Q: A helical aspartate stands out in a site otherwise made of strands and loops. It belongs to the target, an immunoglobulin-like domain-containing protein from Mammaliicoccus.

The target sequence is: MPLITVPTKDLVYQGDHFDTMKGVKALDKKDGDITDKVTVKGNIDTSKTGLQYITYHVKDSDGYYYTYKRGVYVNDAELAPKPEITGIKDITVKKGKDFDLLKDVKAKDNSGKDLTSDIVTSGEVNTDKPGKYKVGYAVSDADGHITAQGRTITVK

The starting 65-residue minibinder is: MKIKIGDEEIEVDISKPIDKDSYRTDDFRIEAYVARLGDRYVVFAFLEDEDGNETVFAFFREALR

A model of the two together, with the target as the first chain:
Amino acid sequence: MPLITVPTKDLVYQGDHFDTMKGVKALDKKDGDITDKVTVKGNIDTSKTGLQYITYHVKDSDGYYYTYKRGVYVNDAELAPKPEITGIKDITVKKGKDFDLLKDVKAKDNSGKDLTSDIVTSGEVNTDKPGKYKVGYAVSDADGHITAQGRTITVK
Amino acid sequence: MKIKIGDEEIEVDISKPIDKDSYRTDDFRIEAYVARLGDRYVVFAFLEDEDGNETVFAFFREALR
């Protein structure tokens, strides 16, 4: 008699990739791990919020089978955790001194993992030429969520 | 859309990004994207100032789950 288990705590957000088999196991007392024999009926359309259902089915070598209807709630995209960039503020720097665009700038994902080395920047600051320079910063996390910020750096 | 990363010019479909973020002030705006490219993904962004001047930055990132 096979038993199907599925993840129960994973959050799904609008636009996410949803792998119907991730974290799924099918265990049979006689046949052992028969997860590779699981079939899935239905689909989760992550473009739409709300509760959706898919059905798993597995049959062992003796013809005993198990069917499990799984509910998956797709959350609003606005609720998805995003990586955080800190230290972005407008500043003034003195003419003639080099300026590191990443000085005092840090990033982390929602779990606190450091993403500072993954920050990408746009724009340049020529500290030999007084003026206002726009600089952009962006970082993505391992789930593919992204945050962007920017600032003006004034050279005087 | 074509973007250049190092010596490589790549075509990226921005109509269905993995994720997107926007940042806007009175002086400029940023549009940032994560998009899939084969077994990798690319992070890129555009910064446009109030005069319409645009800068672009992009990097490959291989850690996709």

What are the outcomes based on?

A: They and the structures are all computed, and no experiment confirms them. Each candidate carries mutations in the binder and is compared with the working design, the best so far.

Q: Take p.Val43Phe + p.Phe59Tyr, on neighbouring strands. Val43 grazes target Val120, Ser140 and Ile146, while Phe59 rests on Val120. Is predicted binding up, down or flat?

A: Down. Phe43 presses against those residues plus target Ala138 and Val139, and Tyr59 keeps Val120. However, binder Ala32 loses target Ile146, and binder Arg65 nears the like-charged target Lys9. Added bulk may shift the fit, though neither mutation is tested alone.

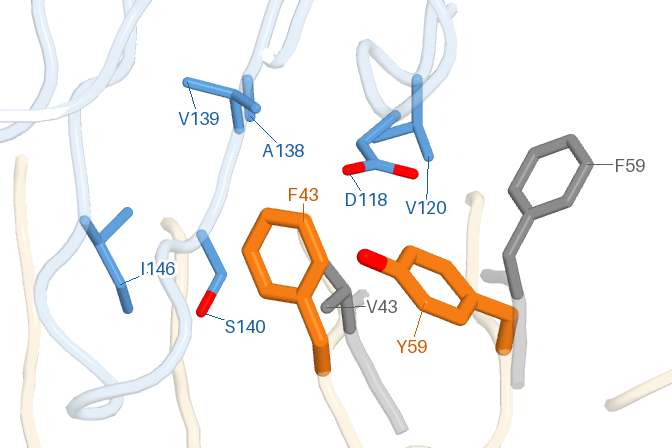
The p.Val43Phe + p.Phe59Tyr site, with old side chains gray, new ones orange and target residues, including Val120, Ala138 and Ile146, blue. Each close-up shows one of several predicted models, with close polar atoms joined by dashes; only those that persist from model to model count as bonds in the text.

Q: Loop residue Leu64 only brushes target Ala142. Is p.Leu64Lys likely to gain or lose affinity?

A: Likely to lose it. Lys64 settles against Ala142 but forms no salt bridge. Binder Arg65 gives up its packing there and pairs with target Asp16. The contacts don't clearly explain the loss.

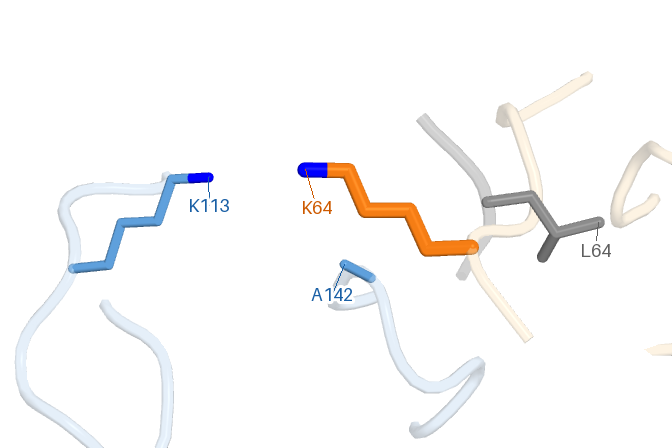
Mutation p.Leu64Lys beside target Lys113 and Ala142.

Q: Arg61 forms a salt bridge with target Asp118, the helical aspartate, and touches Asp141. Arg65 pairs with target Asp143, and packs and hydrogen-bonds with Ala142. Does p.Arg61Gln + p.Arg65Gln make the binder stickier?

A: No, it is predicted to be less sticky. Gln61 hydrogen-bonds to target Ser140, and Gln65 hardly reaches Ala142. Neutral amides probably cannot replace the charge pairing along this acidic patch, though the blame can't be divided.

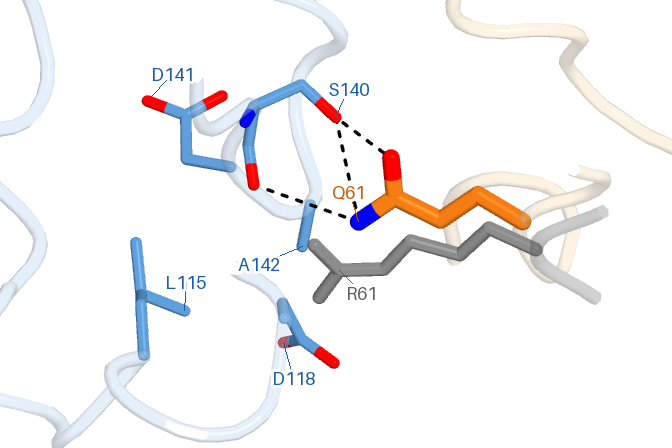
Mutation p.Arg61Gln near target Asp118, Ser140 and Asp141.

Q: Strand residue Phe57 lies on target Val120, Thr121 and Ser122. Does p.Phe57Trp give the target a stronger partner?

A: Yes, a stronger one in the prediction, and it becomes the working design. Trp57 keeps Val120 and Ser122 and extends to target Gly136 and Ala138. Such small residues leave room, which the broader ring probably fills. Elsewhere, binder Tyr41 gains a hydrogen bond to the backbone of target Asp143.

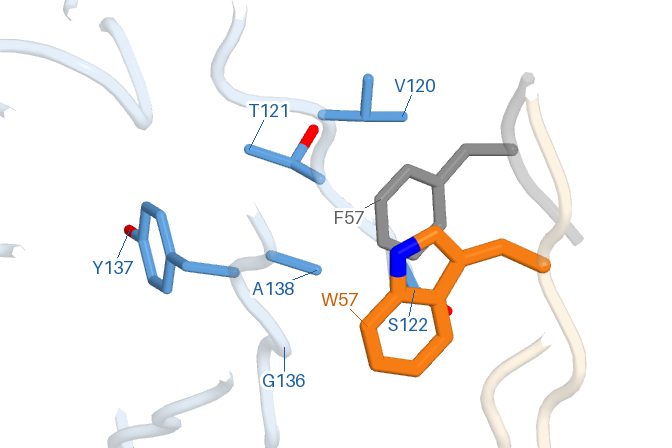
Mutation p.Phe57Trp against target Val120, Ser122, Gly136 and Ala138.

Q: Val56 skims target Ser122. Arg61, though near target Lys113, pairs with Asp118 and now hydrogen-bonds to the backbone of Ser140 and Asp141. Up, down or flat with p.Val56Ala + p.Arg61Phe?

A: Predicted binding is far down. Ala56 makes no lasting contact, and Phe61 merely leans on Ser140. A phenyl ring offers neither charge nor hydrogen bonds, a plausible cause, but alanine may also weaken the strand.

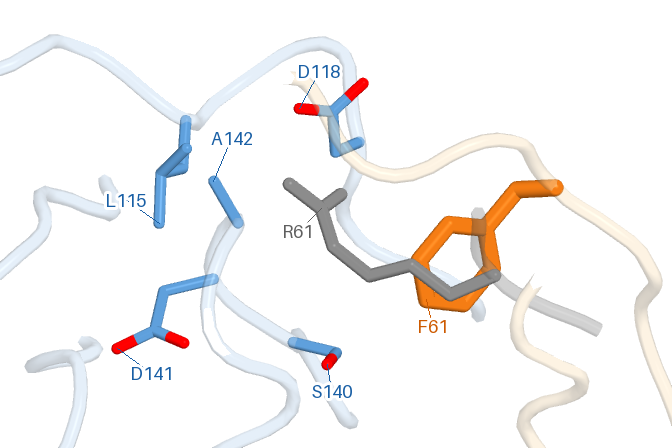
Mutation p.Arg61Phe near target Asp118, Ser140 and Asp141.

Q: Consider p.Arg61Glu alone, replacing that same partner of target Asp118. Is a gain or loss of affinity expected?

A: A loss is expected. Glu61 scarcely meets target Ser140, and binder Tyr41 lets go of target Asp143. The salt bridge is gone, and the surrounding aspartates probably repel a carboxylate.

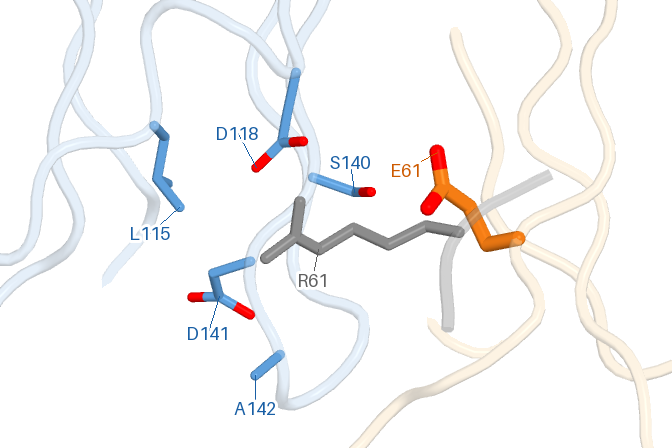
Mutation p.Arg61Glu near target Asp118, Ser140 and Asp141.

Q: Leu47, in a strand, lies against target Lys134. Is the binder stickier with p.Leu47Pro?

A: No, it is predicted to be much less sticky, and no reliable bound arrangement emerges. Leucine presumably fits against the lysine's hydrocarbon stem. Proline loses that reach and may also disrupt the strand.

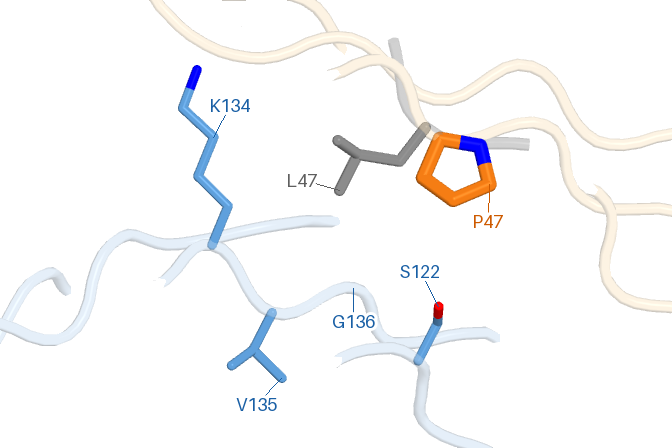
Mutation p.Leu47Pro facing target Lys134, Val135 and Gly136.

Q: Phe28 sits on target Lys134, Gly150 and Arg151, while Glu62 grazes Ala142. Does p.Phe28Asp + p.Glu62Val make a stronger partner?

A: No, a far weaker one by prediction, with no dependable placement on the target. Losing a ring that covers glycine and the stems of long side chains seems the likelier cause, even with positive charges near the new aspartate. Val62 could contribute too.

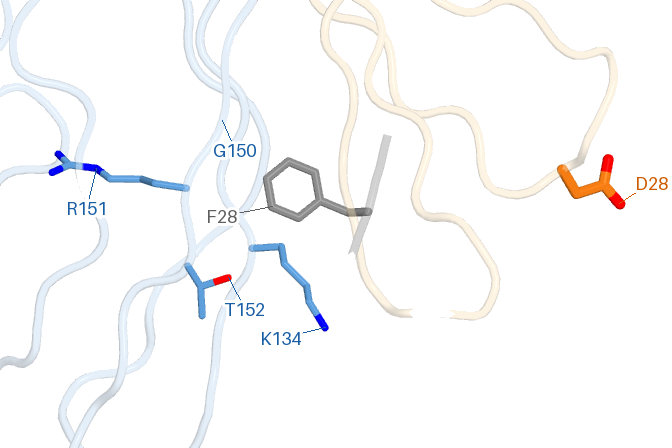
Mutation p.Phe28Asp, overlaid on the earlier design's pose, with target Lys134, Gly150 and Arg151.

Q: Asp21 touches target Ile146 and Thr147 and hydrogen-bonds to the Ala148 backbone. Tyr41 touches target Asp143 and Gly144, bonding to the Asp143 backbone. Where does binding go with p.Asp21Gln + p.Tyr41Phe?

A: It is predicted to stay about flat, so the working design stands. Gln21 keeps Thr147 and the Ala148 bond, while Phe41 keeps the packing without the hydrogen bond. The hydroxyl looks dispensable, unless the mutations offset each other.

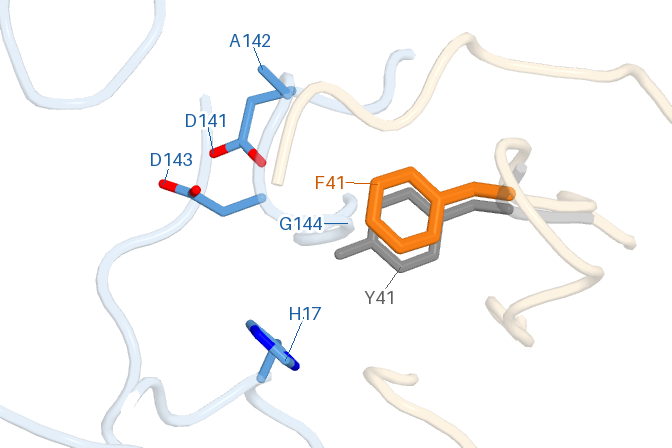
Mutation p.Tyr41Phe beside target Asp143 and Gly144.

Q: Return to Arg61, with its bonds to target Asp118, Ser140 and Asp141. Assess the likely affinity of p.Arg61Ile.

A: It is likely to fall. Ile61 makes only glancing contact with Ser140, and binder Tyr41 again loses target Asp143. Every replacement so far removes the Asp118 salt bridge, which suggests that arginine's reach and charge matter here.

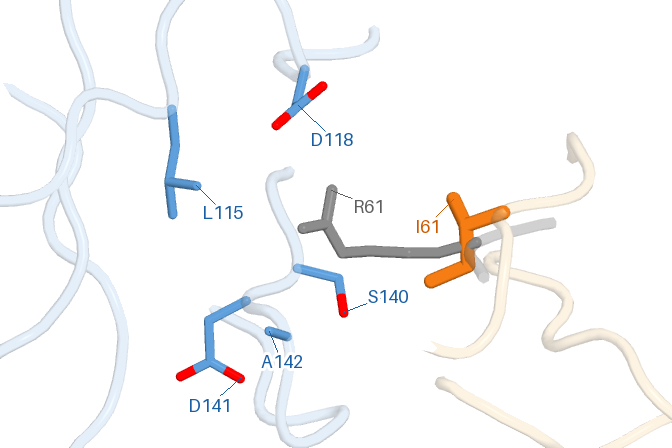
Mutation p.Arg61Ile near target Asp118, Ser140 and Asp141.

Q: Loop residue Asp27 just brushes target Lys134 and Thr152, and Tyr41 still bonds to target Asp143. Does p.Asp27Glu + p.Tyr41Phe make the binder stickier?

A: Yes, it is modelled as stickier, and both mutations enter the working design. Glu27 forms a salt bridge with target Lys132 and a hydrogen bond with Thr152, despite approaching Asp90. Phe41 lies on target Ala142, Asp143 and Gly144. Glutamate's extra reach is a plausible explanation, but neither mutation is isolated.

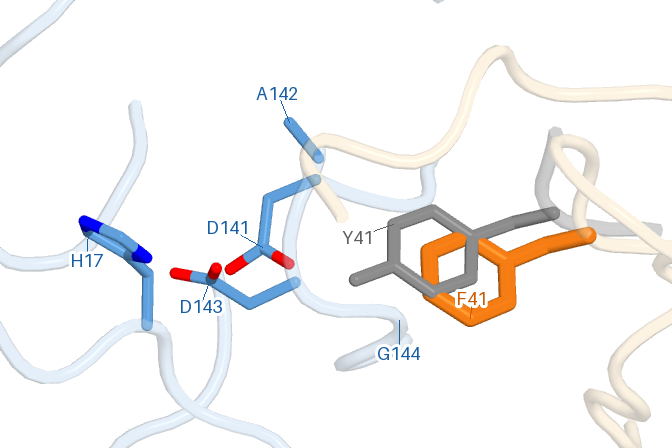
Mutation p.Tyr41Phe with target Ala142, Asp143 and Gly144.

Q: Strand residue Ala32 nestles against target Ile146. Does the target get a stronger partner from p.Ala32Asn?

A: No, a much weaker one is predicted, and the position of the binder becomes uncertain. A larger, polar amide probably fits poorly where a methyl group meets isoleucine.

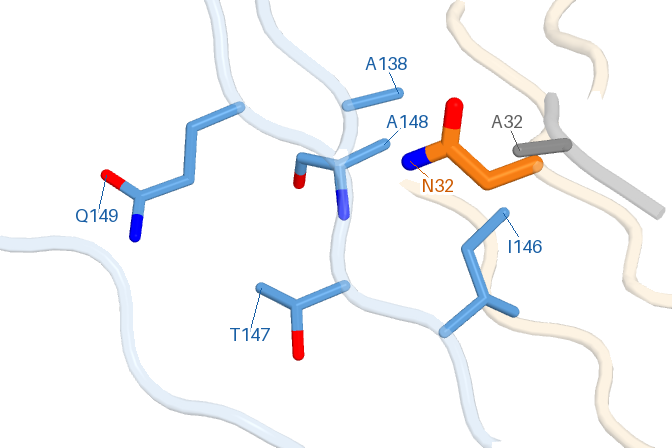
Mutation p.Ala32Asn, overlaid on the earlier design's pose, facing target Ile146 and Ala148.

Q: Leu64 now packs against target Ala142, and their backbones share a hydrogen bond. Up, down or flat after p.Leu64Arg?

A: Up, in the prediction, and the mutation is carried forward. Arg64 preserves those contacts and adds a salt bridge to target Asp143. Lysine made no such bridge, so arginine's longer, forked tip may matter, although the surrounding design has also changed since then.

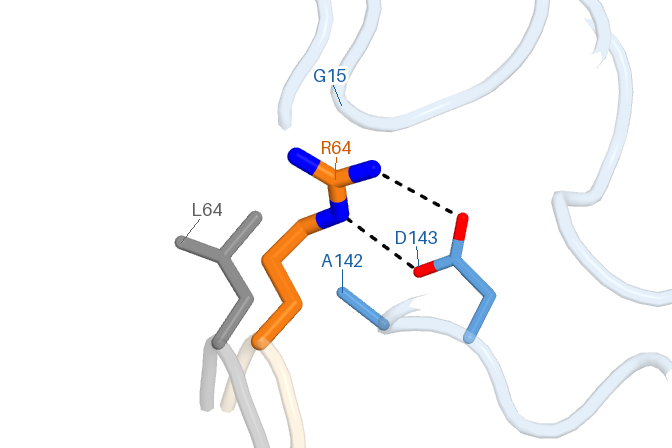
Mutation p.Leu64Arg beside target Ala142 and Asp143.

Q: Strand residue Ile18 rests on target Gly144. Is p.Ile18Val likely to gain or lose affinity?

A: Likely neither; affinity probably holds, and Ile18 stays. Valine also covers Gly144, so isoleucine's extra carbon seems to add little.

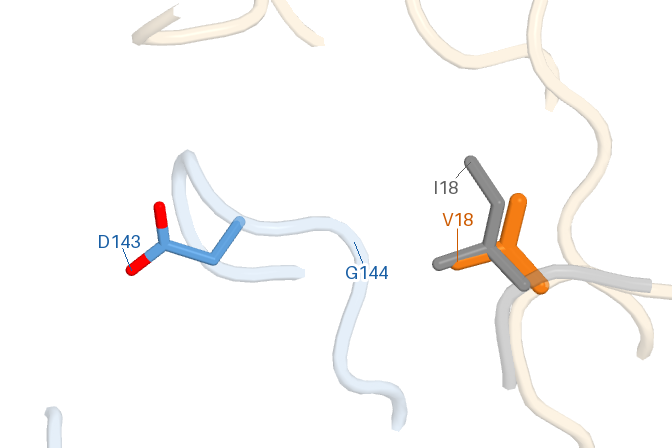
Mutation p.Ile18Val beside target Asp143 and Gly144.

Q: Leu47 still leans on target Lys134. Is the binder stickier with p.Leu47Val?

A: No, far less sticky by prediction, with no trustworthy bound structure. Valine is hydrophobic and suits strands, so those qualities seem insufficient. Leucine's length and shape probably matter.

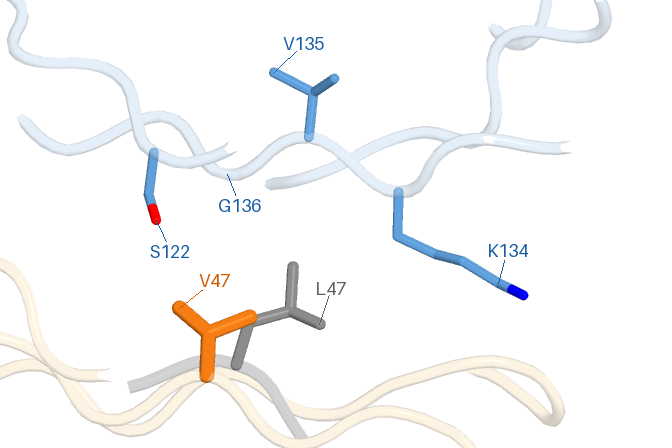
Mutation p.Leu47Val, overlaid on the earlier design's pose, facing target Lys134 and Val135.

Q: Does p.Leu47Gln, at that same contact with target Lys134, make a stronger partner?

A: No, the predicted partner is far weaker. Gln47 only skims target Ser122, Lys134, Val135 and Gly136, and binder Trp57 loses a hydrogen bond to the target's Val120 backbone. Glutamine has the length but is polar. Together with proline and valine, it suggests this spot needs both reach and a nonpolar tip.

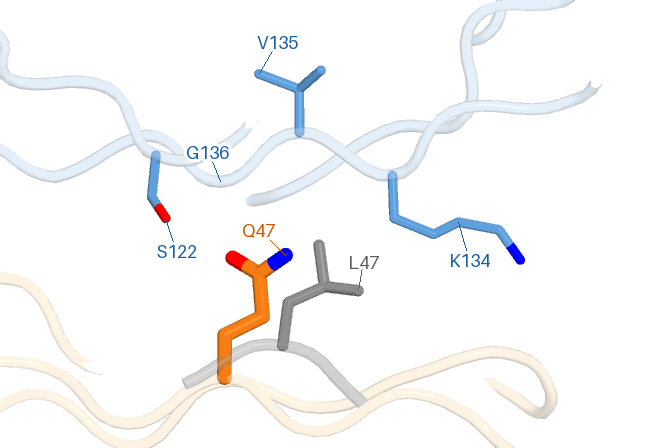
Mutation p.Leu47Gln with target Ser122, Lys134, Val135 and Gly136.

Q: Which design is best overall?

A: The one carrying p.Asp27Glu + p.Tyr41Phe + p.Phe57Trp + p.Leu64Arg. It is predicted to bind far better than the start, with a confidently modelled interface.

Its sequence is: MKIKIGDEEIEVDISKPIDKDSYRTDEFRIEAYVARLGDRFVVFAFLEDEDGNETVWAFFREARR

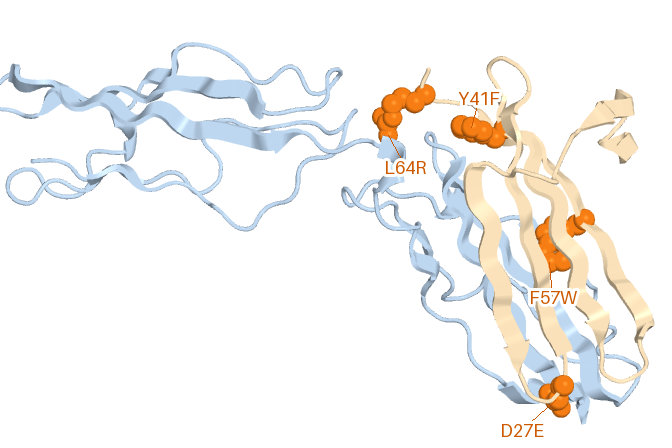
The final complex, with the target pale blue, the binder pale orange and side chains that differ from the start as orange spheres.

Q: What does this target want from a binder?

A: The predictions favor nonpolar cover across its strands. That means tryptophan at binder position 57 over target Val120, Gly136 and Ala138, leucine at 47 against Lys134, a small residue at 32 and probably phenylalanine at 28 over Gly150. Binder Asp19, Asp21 and Tyr23 hydrogen-bond to the target backbone at Ile146, Ala148 and Gly150, though their individual importance is untested.

Around that surface, they favor long charged side chains that reach a partner: binder Arg61 to target Asp118, binder Arg64 to target Asp143 and, less certainly, binder Glu27 to target Lys132. Binder position 18 accepts isoleucine or valine, and 41 appears to accept tyrosine or phenylalanine.

They argue against replacing binder Leu47 or Arg61, putting a larger polar residue at 32, or adding bulk at 43 and 59 together. More contacts or an extra positive charge do not by themselves improve the predicted binding.